Target: DUF6197 family protein from Methylocapsa sp. RX1; the sequence shown may be a single domain of it.

Target sequence: MTMIDERRIIEILSASSQLLQQKDWDKYAMARDKNGVACDLNNRNASFYCLSGALVTTWRMLDPANEDFYFKYFERMFSEVLIEKYNYDRTLTQWNDNVARSREDIVQLIHSVIGSIRAPVPPESGSCEQDSNFPTRRHLSGAAP

Starting binder, a 63-residue minibinder: MSELAKNANLNLRFYVLGMKSKEEIKSYAKYINKQLKKNGYKNSLSDEDIDEITKDVYEFKQR

This is the structural model for those sequences.
Amino acid sequence: MTMIDERRIIEILSASSQLLQQKDWDKYAMARDKNGVACDLNNRNASFYCLSGALVTTWRMLDPANEDFYFKYFERMFSEVLIEKYNYDRTLTQWNDNVARSREDIVQLIHSVIGSIRAPVPPESGSCEQDSNFPTRRHLSGAAP
Amino acid sequence: MSELAKNANLNLRFYVLGMKSKEEIKSYAKYINKQLKKNGYKNSLSDEDIDEITKDVYEFKQR
Repeated sequence: MTMIDERRIIEILSASSQLLQQKDWDKYAMARDKNGVACDLNNRNASFYCLSGALVTTWRMLDPANEDFYFKYFERMFSEVLIEKYNYDRTLTQWNDNVARSREDIVQLIHSVIGSIRAPVPPESGSCEQDSNFPTRRHLSGAAP
Repeated sequence: MSELAKNANLNLRFYVLGMKSKEEIKSYAKYINKQLKKNGYKNSLSDEDIDEITKDVYEFKQR
């Protein structure tokens, strides 16, 4: 079965947030040891992670068999949220390295993605009253840089 | 493949969703290596690391 399991996706995202809060955050490498040296994700001394590193570390713990799917899925999901809510049209890794300033920024982005997954799917076209005759995004100007 | 190269390989898989060719992937691998050097990291990717990363990421993109 190849259907997306939302519970598993949220589980991975939540665990990634917890990992970054329990360990630490950095950039330009998925994981680093205590000396700041880039290391394999399974290194016992891994002490710092970027967003990408936290995601891969956690899905490998929870569901390693679907890794190829998770790379593509999370790239798309984060890109959508970054464009829509952060006005940023590049990848989650570039955002982590060049825009984020702290672990809190990463955690906030993760929670925004969780929120986007849990948003109700319209039961049919035009599900919400607010969007009946109303183009949803054109007013926000939240589109790309 | 060194730990740095394994790290970069995985990281680059998030970058390449829109890329169509080996040449584009290779350019991104070189860019990552340049950023490692620019930011003062002692480790860098060898040409063989970059070629191996490019091959592996291209194959990943195709599946």

The complex structures, and every verdict on binding drawn from them, were computed rather than measured in a laboratory.

## Variant 1: E3→A, R13→K, N39→H

Two of these mutations were in the binder's helix 1 and one was in helix 2. E3, near the start of helix 1, lay against the target's C39 and D40 and hydrogen-bonded to the backbone of D40. R13, further along the same helix, rested on the target's F71, and N39 in helix 2 touched the target's Y28.

Together the mutations were predicted to be beneficial, and this variant became the running best. A3 only grazed C39 and D40, while K13 kept the contact with F71 and H39 kept the one with Y28. The binder's L10 also gained a contact with the target's L41. One likely contribution is that removing E3 took a negative charge away from D40, which is also negative, but the three mutations were not separated.

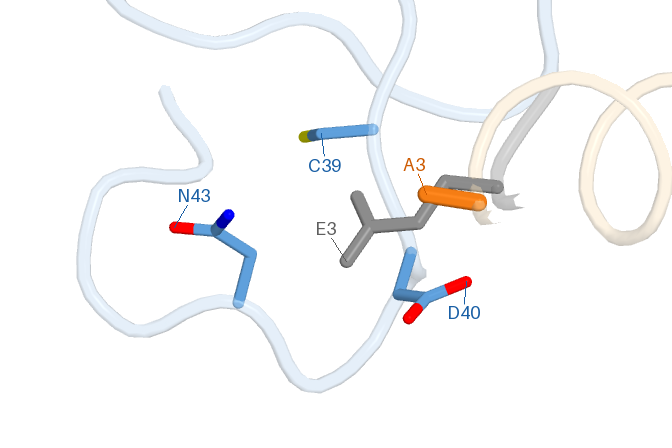
Close-up of E3→A with target residues C39, D40 and N43; the old side chain is gray, the new one orange and the target's residues blue. Here and below, any dashes link polar atoms that lie close in one sampled model; some don't hold up in repeat predictions, and the text doesn't count them.

## Variant 2: L10→M, Y15→L, Y31→Q

In the running best, L10 in helix 1 sat against the target's M30, L41 and F71. Y15, also in helix 1, packed on the target's T93 and Q94 and hydrogen-bonded to D97. Y31 in helix 2 hydrogen-bonded to the target's N98.

The combination was predicted to be deleterious, so the running best stayed as it was. M10 made only slight contact with the target's R60, L15 little more with T91 and T93, and Q31 brushed Y28 and N98. The binder's E24 gained a salt bridge with the target's R90, and the binder's Y28 picked up contacts with T93 and D97, but H39 and Y41 lost theirs with the target's Y28 and R32. The likely reason is that the new side chains did not replace the contacts of the old ones; which mutation cost most is unknown.

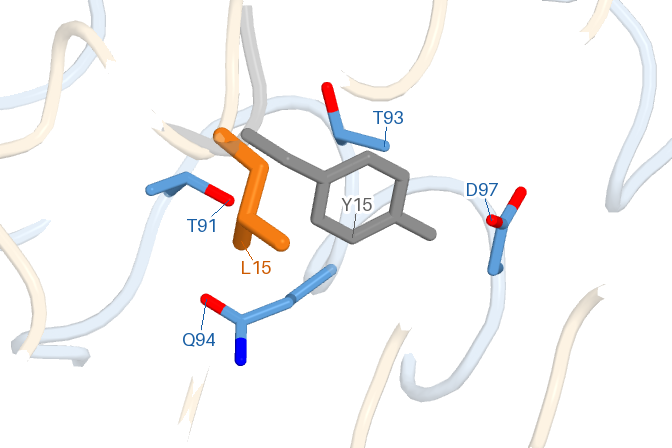
Close-up of Y15→L with target residues T91, T93, Q94 and D97.

## Variant 3: K13→L, Y15→F, F60→N

K13 rested on the target's F71. Y15 touched T93 and Q94 and hydrogen-bonded to D97. F60, in helix 3, packed on the target's D68 and F71.

This variant was computed to be strongly unfavorable and was not carried forward. The prediction did not settle on a reliable arrangement of the two chains, so no new contacts can be described. The mutations removed a positive charge, a tyrosine hydroxyl and an aromatic ring, any of which may have mattered, and the result does not say which did.

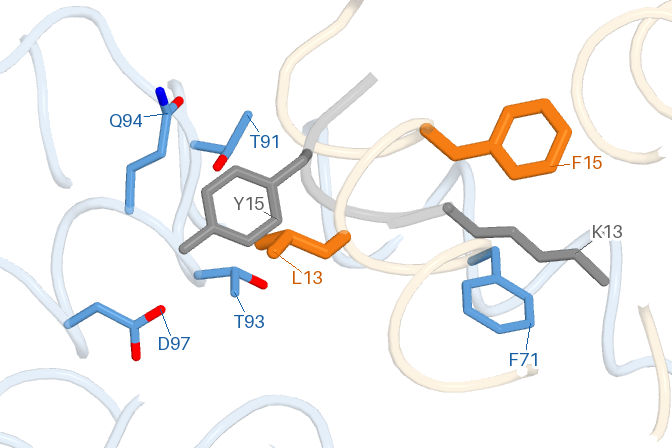
Close-up of Y15→F and K13→L, laid onto the earlier design's pose, with target residues F71, T91, T93, Q94 and D97.

## Variant 4: L17→I

L17, close to the end of helix 1, packed on the target's K72 and E75. Isoleucine has the same number of atoms but branches closer to the backbone.

The mutation was predicted to be deleterious, and the running best was unchanged. The complex was no longer placed with confidence, which leaves no contacts to compare. Since greasiness hardly changed, the shape of the side chain is the probable cause.

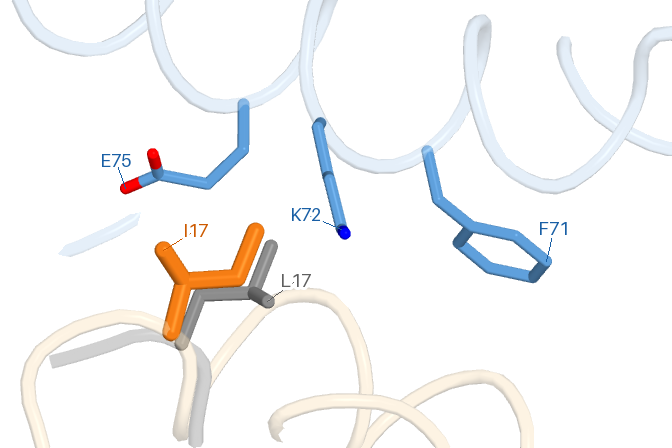
Close-up of L17→I with target residues F71, K72 and E75.

## Variant 5: N7→R

N7, in the first half of helix 1, packed on the target's A29 and M30. Its side chain also hydrogen-bonded to the backbone of M30, A31 and C39. Arginine is much longer and carries a positive charge.

The mutation was computed to be strongly unfavorable, and the running best was kept. No dependable pose emerged for R7. A long, charged side chain probably fits poorly where a small, neutral one had been.

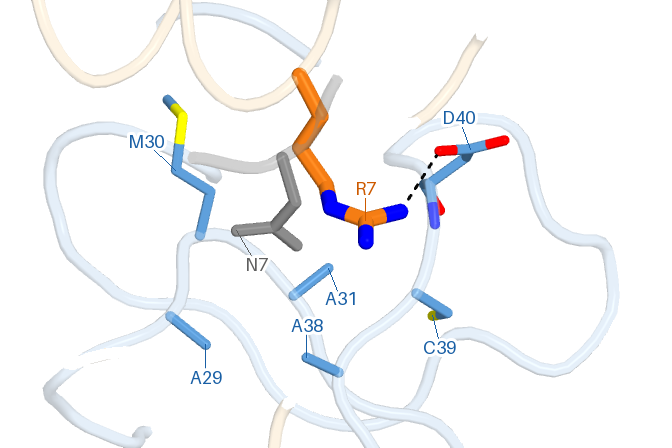
Close-up of N7→R with target residues A29, M30, A31, A38, C39 and D40.

## Variant 6: A3→R, N7→M, N11→M

All three mutations were in helix 1. A3 merely grazed the target's C39 and D40, N7 made the packing contacts and backbone hydrogen bonds described above, and N11 packed on the target's M30.

The set was predicted to be about neutral, and the running best was not replaced. R3 formed a salt bridge with D40, and M7 and M11 both packed on M30. The hydrogen bonds made by the N7 side chain were gone. Elsewhere, the backbones of V16 and L17 gained hydrogen bonds to the target's E75 and Y41 touched A38, while L10, F14 and Q35 lost contacts with L41, L92 and Y28 of the target. Gains such as the opposite-charge pairing at D40 may have offset the losses, but the individual effects cannot be told apart.

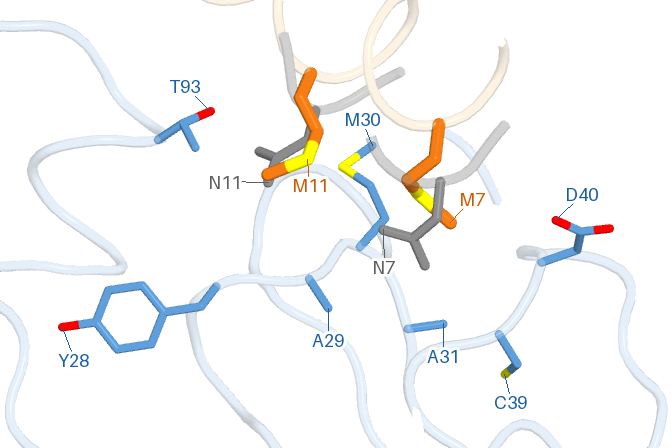
Close-up of N7→M and N11→M with target residues Y28, A29, M30, A31, C39, D40 and T93.

## Variant 7: F14→S

F14, in the middle of helix 1, packed on the target's M30, S52, V56, W59, F71 and L92, a largely hydrophobic group. Serine is small and polar.

The mutation was predicted to be strongly deleterious, leaving the running best in place. The modelled complex lost its confident placement. The likely reason is the loss of a large hydrophobic side chain from greasy surroundings.

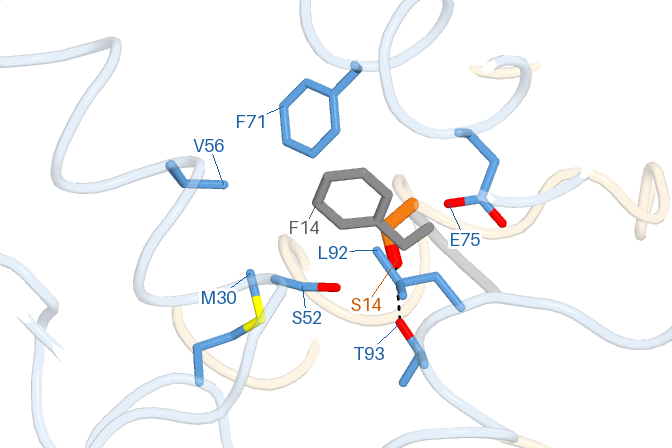
Close-up of F14→S with target residues M30, S52, V56, F71, E75, L92 and T93.

## Variant 8: Y31→S

Y31, in helix 2, hydrogen-bonded to the target's N98. Serine keeps a hydroxyl group but loses the aromatic ring and most of the reach.

The mutation was computed to be strongly unfavorable and was not adopted. The position of the binder on the target became uncertain, so nothing can be said about contacts made by S31. The shorter side chain was probably unable to do the tyrosine's work.

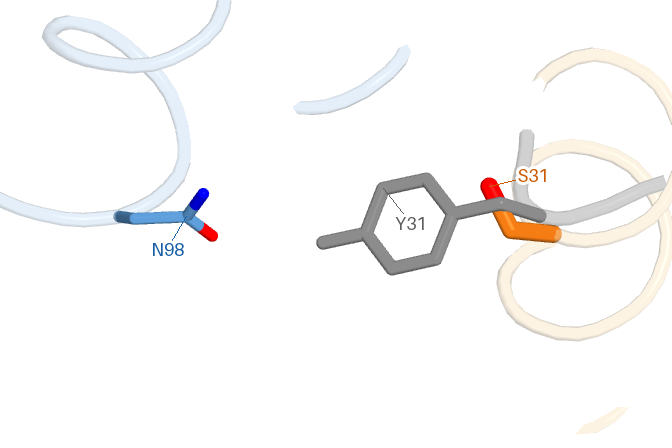
Close-up of Y31→S, laid onto the earlier design's pose, with target residue N98.

## Variant 9: F14→N

This mutation returned to F14 and its contacts with the target's M30, S52, V56, W59, F71 and L92. Asparagine is larger than serine, but it is also polar and has no ring.

It was predicted to be strongly deleterious, and the running best stood. Again the model gave no trustworthy pose. An uncompensated polar group among mostly hydrophobic neighbors, together with the lost ring, is a reasonable explanation.

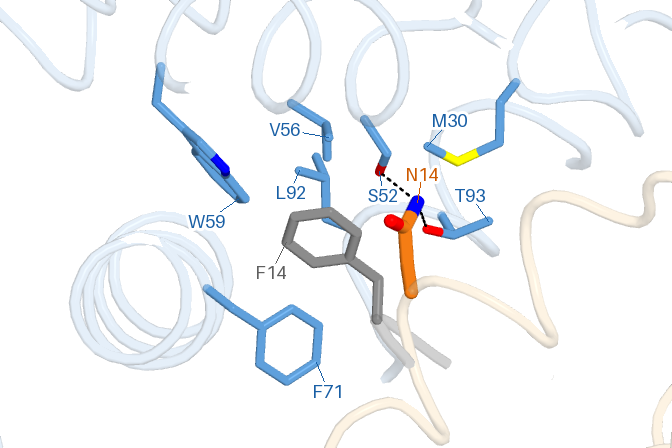
Close-up of F14→N with target residues M30, S52, V56, W59, F71, L92 and T93.

## Variant 10: F14→Y, Y28→F, Y41→F

Here F14 gained a hydroxyl group, while the binder's Y28 and Y41 each lost one. F14 had the hydrophobic contacts already described. Y28, in helix 2, barely reached the target's Q94, and Y41, in a loop, packed on the target's R32 and G36 and hydrogen-bonded to R32.

The combination was computed to be strongly unfavorable, so the running best remained. The two chains were not docked reliably. The added hydroxyl at position 14 may have been hard to accommodate, and the lost one at position 41 may have cost the bond to R32, but the mutations were not tested apart.

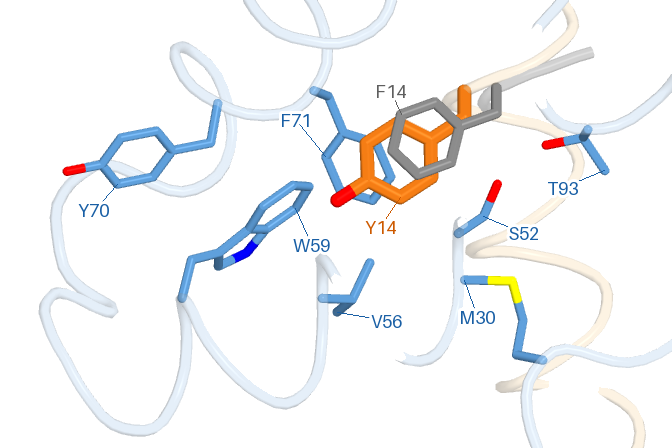
Close-up of F14→Y, laid onto the earlier design's pose, with target residues M30, S52, V56, W59, Y70, F71 and T93.

## Variant 11: N7→L, Y15→K, F60→Y

N7 hydrogen-bonded to the target's backbone at M30, A31 and C39. Y15 touched T93 and Q94 and hydrogen-bonded to D97, and F60 packed on D68 and F71.

This variant was predicted to be strongly deleterious and was dropped. With no confident complex, the new contacts are unknown. Replacing Y15 with lysine removed an aromatic ring, which may have contributed, but the blame cannot be divided among the mutations.

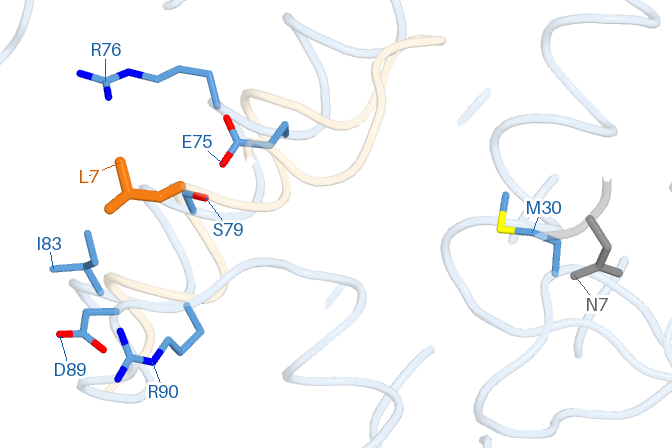
Close-up of N7→L, laid onto the earlier design's pose, with target residues M30, E75, R76, S79, I83, D89 and R90.

## Variant 12: F60→N

This variant changed F60 alone. The residue sits in helix 3 and packed on the target's D68 and F71.

The mutation was computed to be strongly unfavorable, and the running best did not change. The prediction lost its grip on how the chains fit together. Asparagine has no aromatic ring to set against F71 and is much less hydrophobic, which probably explains the result.

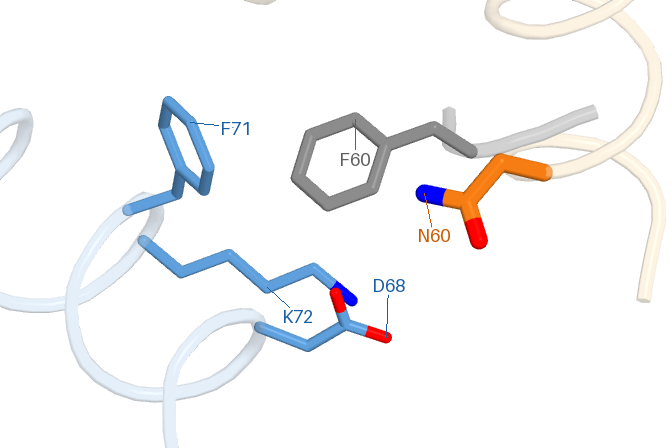
Close-up of F60→N, laid onto the earlier design's pose, with target residues D68, F71 and K72.

## Variant 13: N11→L, K13→V, Y15→T

These three helix 1 mutations replaced N11, which packed on the target's M30; K13, which rested on F71; and Y15, which touched T93 and Q94 and hydrogen-bonded to D97.

Together they were predicted to be strongly deleterious, and the running best was retained. No usable pose was obtained. The changes removed the charge at position 13 and the ring at position 15, either of which could have weakened the predicted interface, but no single mutation can be held responsible.

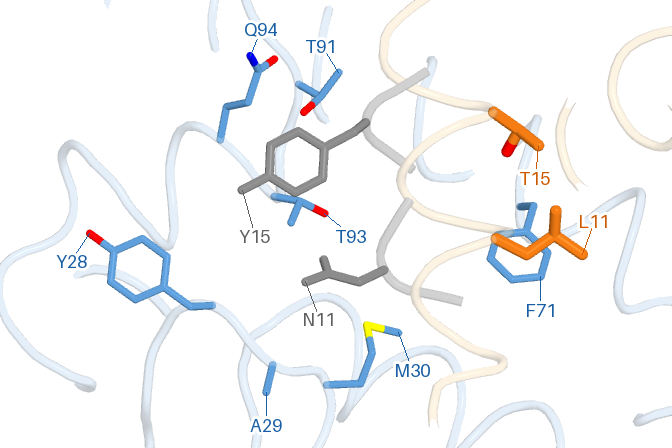
Close-up of Y15→T and N11→L, laid onto the earlier design's pose, with target residues Y28, A29, M30, F71, T91, T93 and Q94.

## Variant 14: G18→F

G18, at the end of helix 1, had no side chain to offer and made no steady contact with the target. Phenylalanine put a large aromatic group there.

The mutation was computed to be strongly favorable, and the variant became the new running best. F18 packed on the target's R90 and T91. The backbones of V16 and L17 gained hydrogen bonds to E75, while Q35 lost its contact with the target's Y28. The gain probably came from filling previously unused space with a hydrophobic ring, perhaps helped by a less flexible helix end once the glycine was gone.

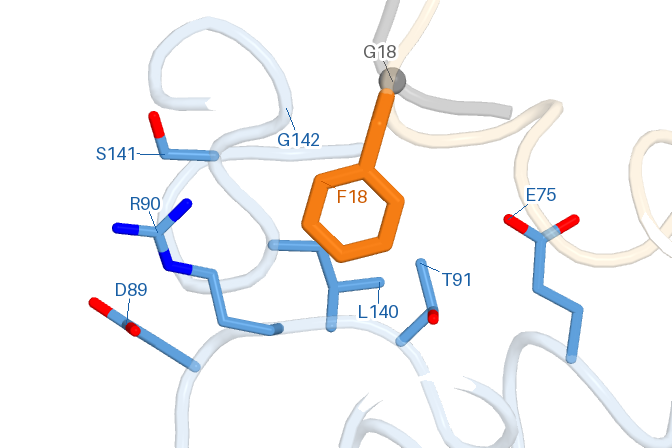
Close-up of G18→F with target residues E75, D89, R90, T91, L140, S141 and G142.

## Variant 15: Y28→Q

In the new running best, the binder's Y28 in helix 2 had no steady contact with the target. Glutamine is polar and lacks the ring.

The mutation was predicted to be neutral, and the running best was kept. Q28 had no steady contact either, although the backbone of F60 gained a hydrogen bond to the target's K72. A small effect is what one would expect at a position that does not touch the target.

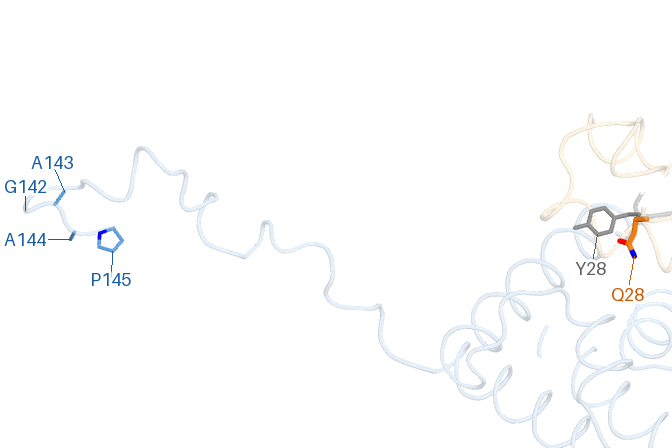
Close-up of Y28→Q with target residues G142, A143, A144 and P145.

## Variant 16: Y28→N

The same position was changed to asparagine, which is one carbon shorter than glutamine. The starting point was again a tyrosine without steady target contact.

This mutation was predicted to be deleterious, and the running best was left as it was. N28 did not touch the target steadily, and N11 lost its packing on M30. The contacts do not explain why asparagine did worse than glutamine; a poorer fit to the helix is possible, since asparagine generally favors helices less.

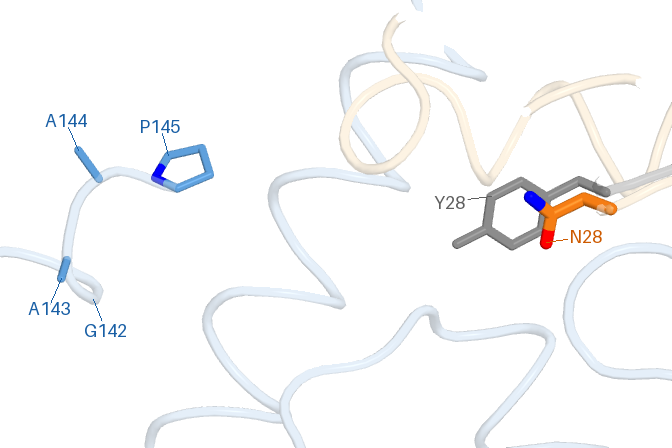
Close-up of Y28→N with target residues G142, A143, A144 and P145.

## Variant 17: K13→Q

K13, in helix 1, packed on the target's F71. Glutamine is still polar and fairly long, but it is uncharged.

The mutation was computed to be strongly unfavorable, so the running best held. The modelled complex had no reliable pose. Loss of the positive charge is the most likely reason, though the recorded contact with F71 does not prove it.

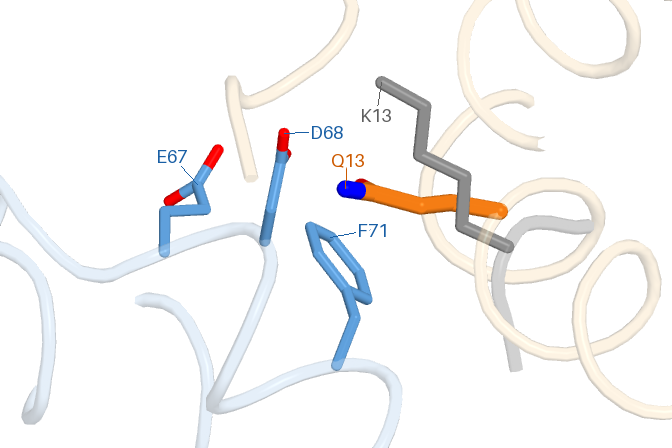
Close-up of K13→Q, laid onto the earlier design's pose, with target residues E67, D68 and F71.

## Variant 18: Y31→S

This mutation had been tried before, but now F18 was present. In this setting Y31 packed on the target's Q94 rather than hydrogen-bonding to N98.

It was predicted to be strongly deleterious, and the running best was not replaced. S31 made no steady contact with the target. Serine was probably too small to cover the surface that the tyrosine had covered.

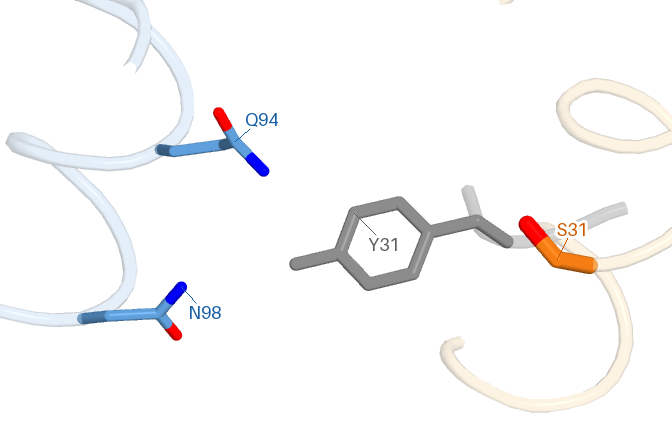
Close-up of Y31→S with target residues Q94 and N98.

## Variant 19: L17→N, K20→F, Q35→K

L17 packed on the target's E75 and R76, and its backbone hydrogen-bonded to E75. K20, in the loop after helix 1, had no steady target contact, and Q35 in helix 2 barely met the target's Y28.

The combination was computed to be strongly unfavorable and was not carried forward. No confident arrangement was found. Swapping the hydrophobic L17 for a polar residue is a plausible cause, but the other two mutations may have contributed.

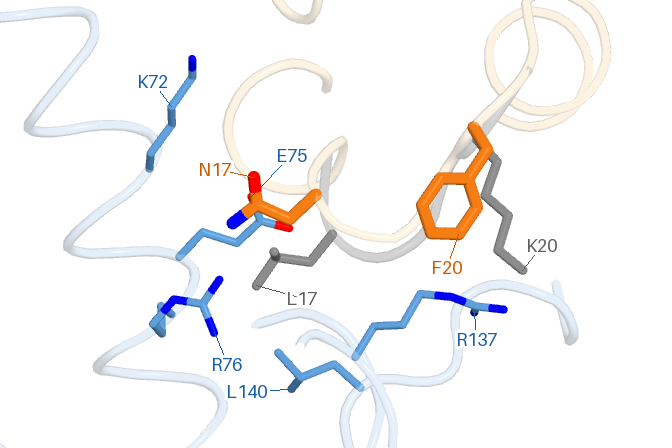
Close-up of L17→N and K20→F, laid onto the earlier design's pose, with target residues K72, E75, R76, R137 and L140.

## The best design and what this target wants

The overall best was variant 14, which carries E3→A, R13→K, N39→H and G18→F relative to the start. It was predicted to be far better than the starting design.

Final sequence: MSALAKNANLNLKFYVLFMKSKEEIKSYAKYINKQLKKHGYKNSLSDEDIDEITKDVYEFKQR

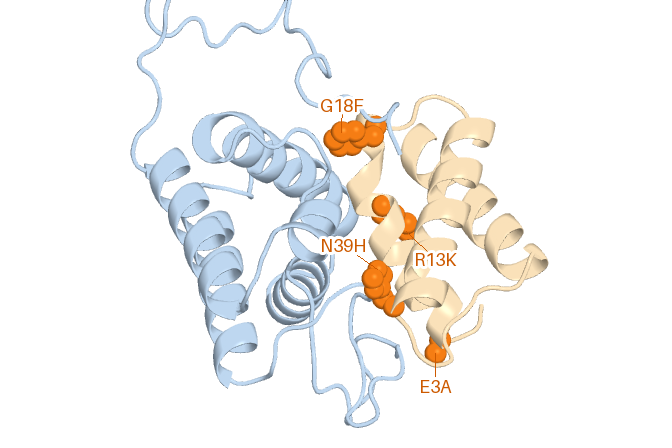
The whole final complex, with the target pale blue, the binder pale orange and the side chains that differ from the start shown as orange spheres.

The predictions favor a binder whose helix 1 carries most of the interface. At its center, position 14 needs a large hydrophobic aromatic side chain to meet the target's V56, W59, F71 and L92. Serine and asparagine both failed there in the models, and tyrosine was tried only alongside other mutations. Position 60 in helix 3 also favors phenylalanine over asparagine, against D68 and F71.

At the end of helix 1, the predictions favor phenylalanine at position 18, facing R90 and T91, and leucine at position 17. Even isoleucine was computed to be worse at 17. Lysine suits position 13, where losing the charge was unfavorable by itself as glutamine and in combinations as leucine or valine.

Position 7 is best kept free of arginine. Asparagine can hydrogen-bond to the target's backbone there, but those bonds may not be essential, because methionine was tolerated within a neutral combination. Near D40, a negative charge is best avoided: alanine at position 3 was part of a favorable set, and arginine part of a neutral one.

Tyrosine is the safer choice at position 31, since serine was strongly unfavorable in two backgrounds. It is also the cautious choice at position 15, although every replacement there came with other mutations. Position 28 has more freedom, but not complete freedom: glutamine was neutral and asparagine was not.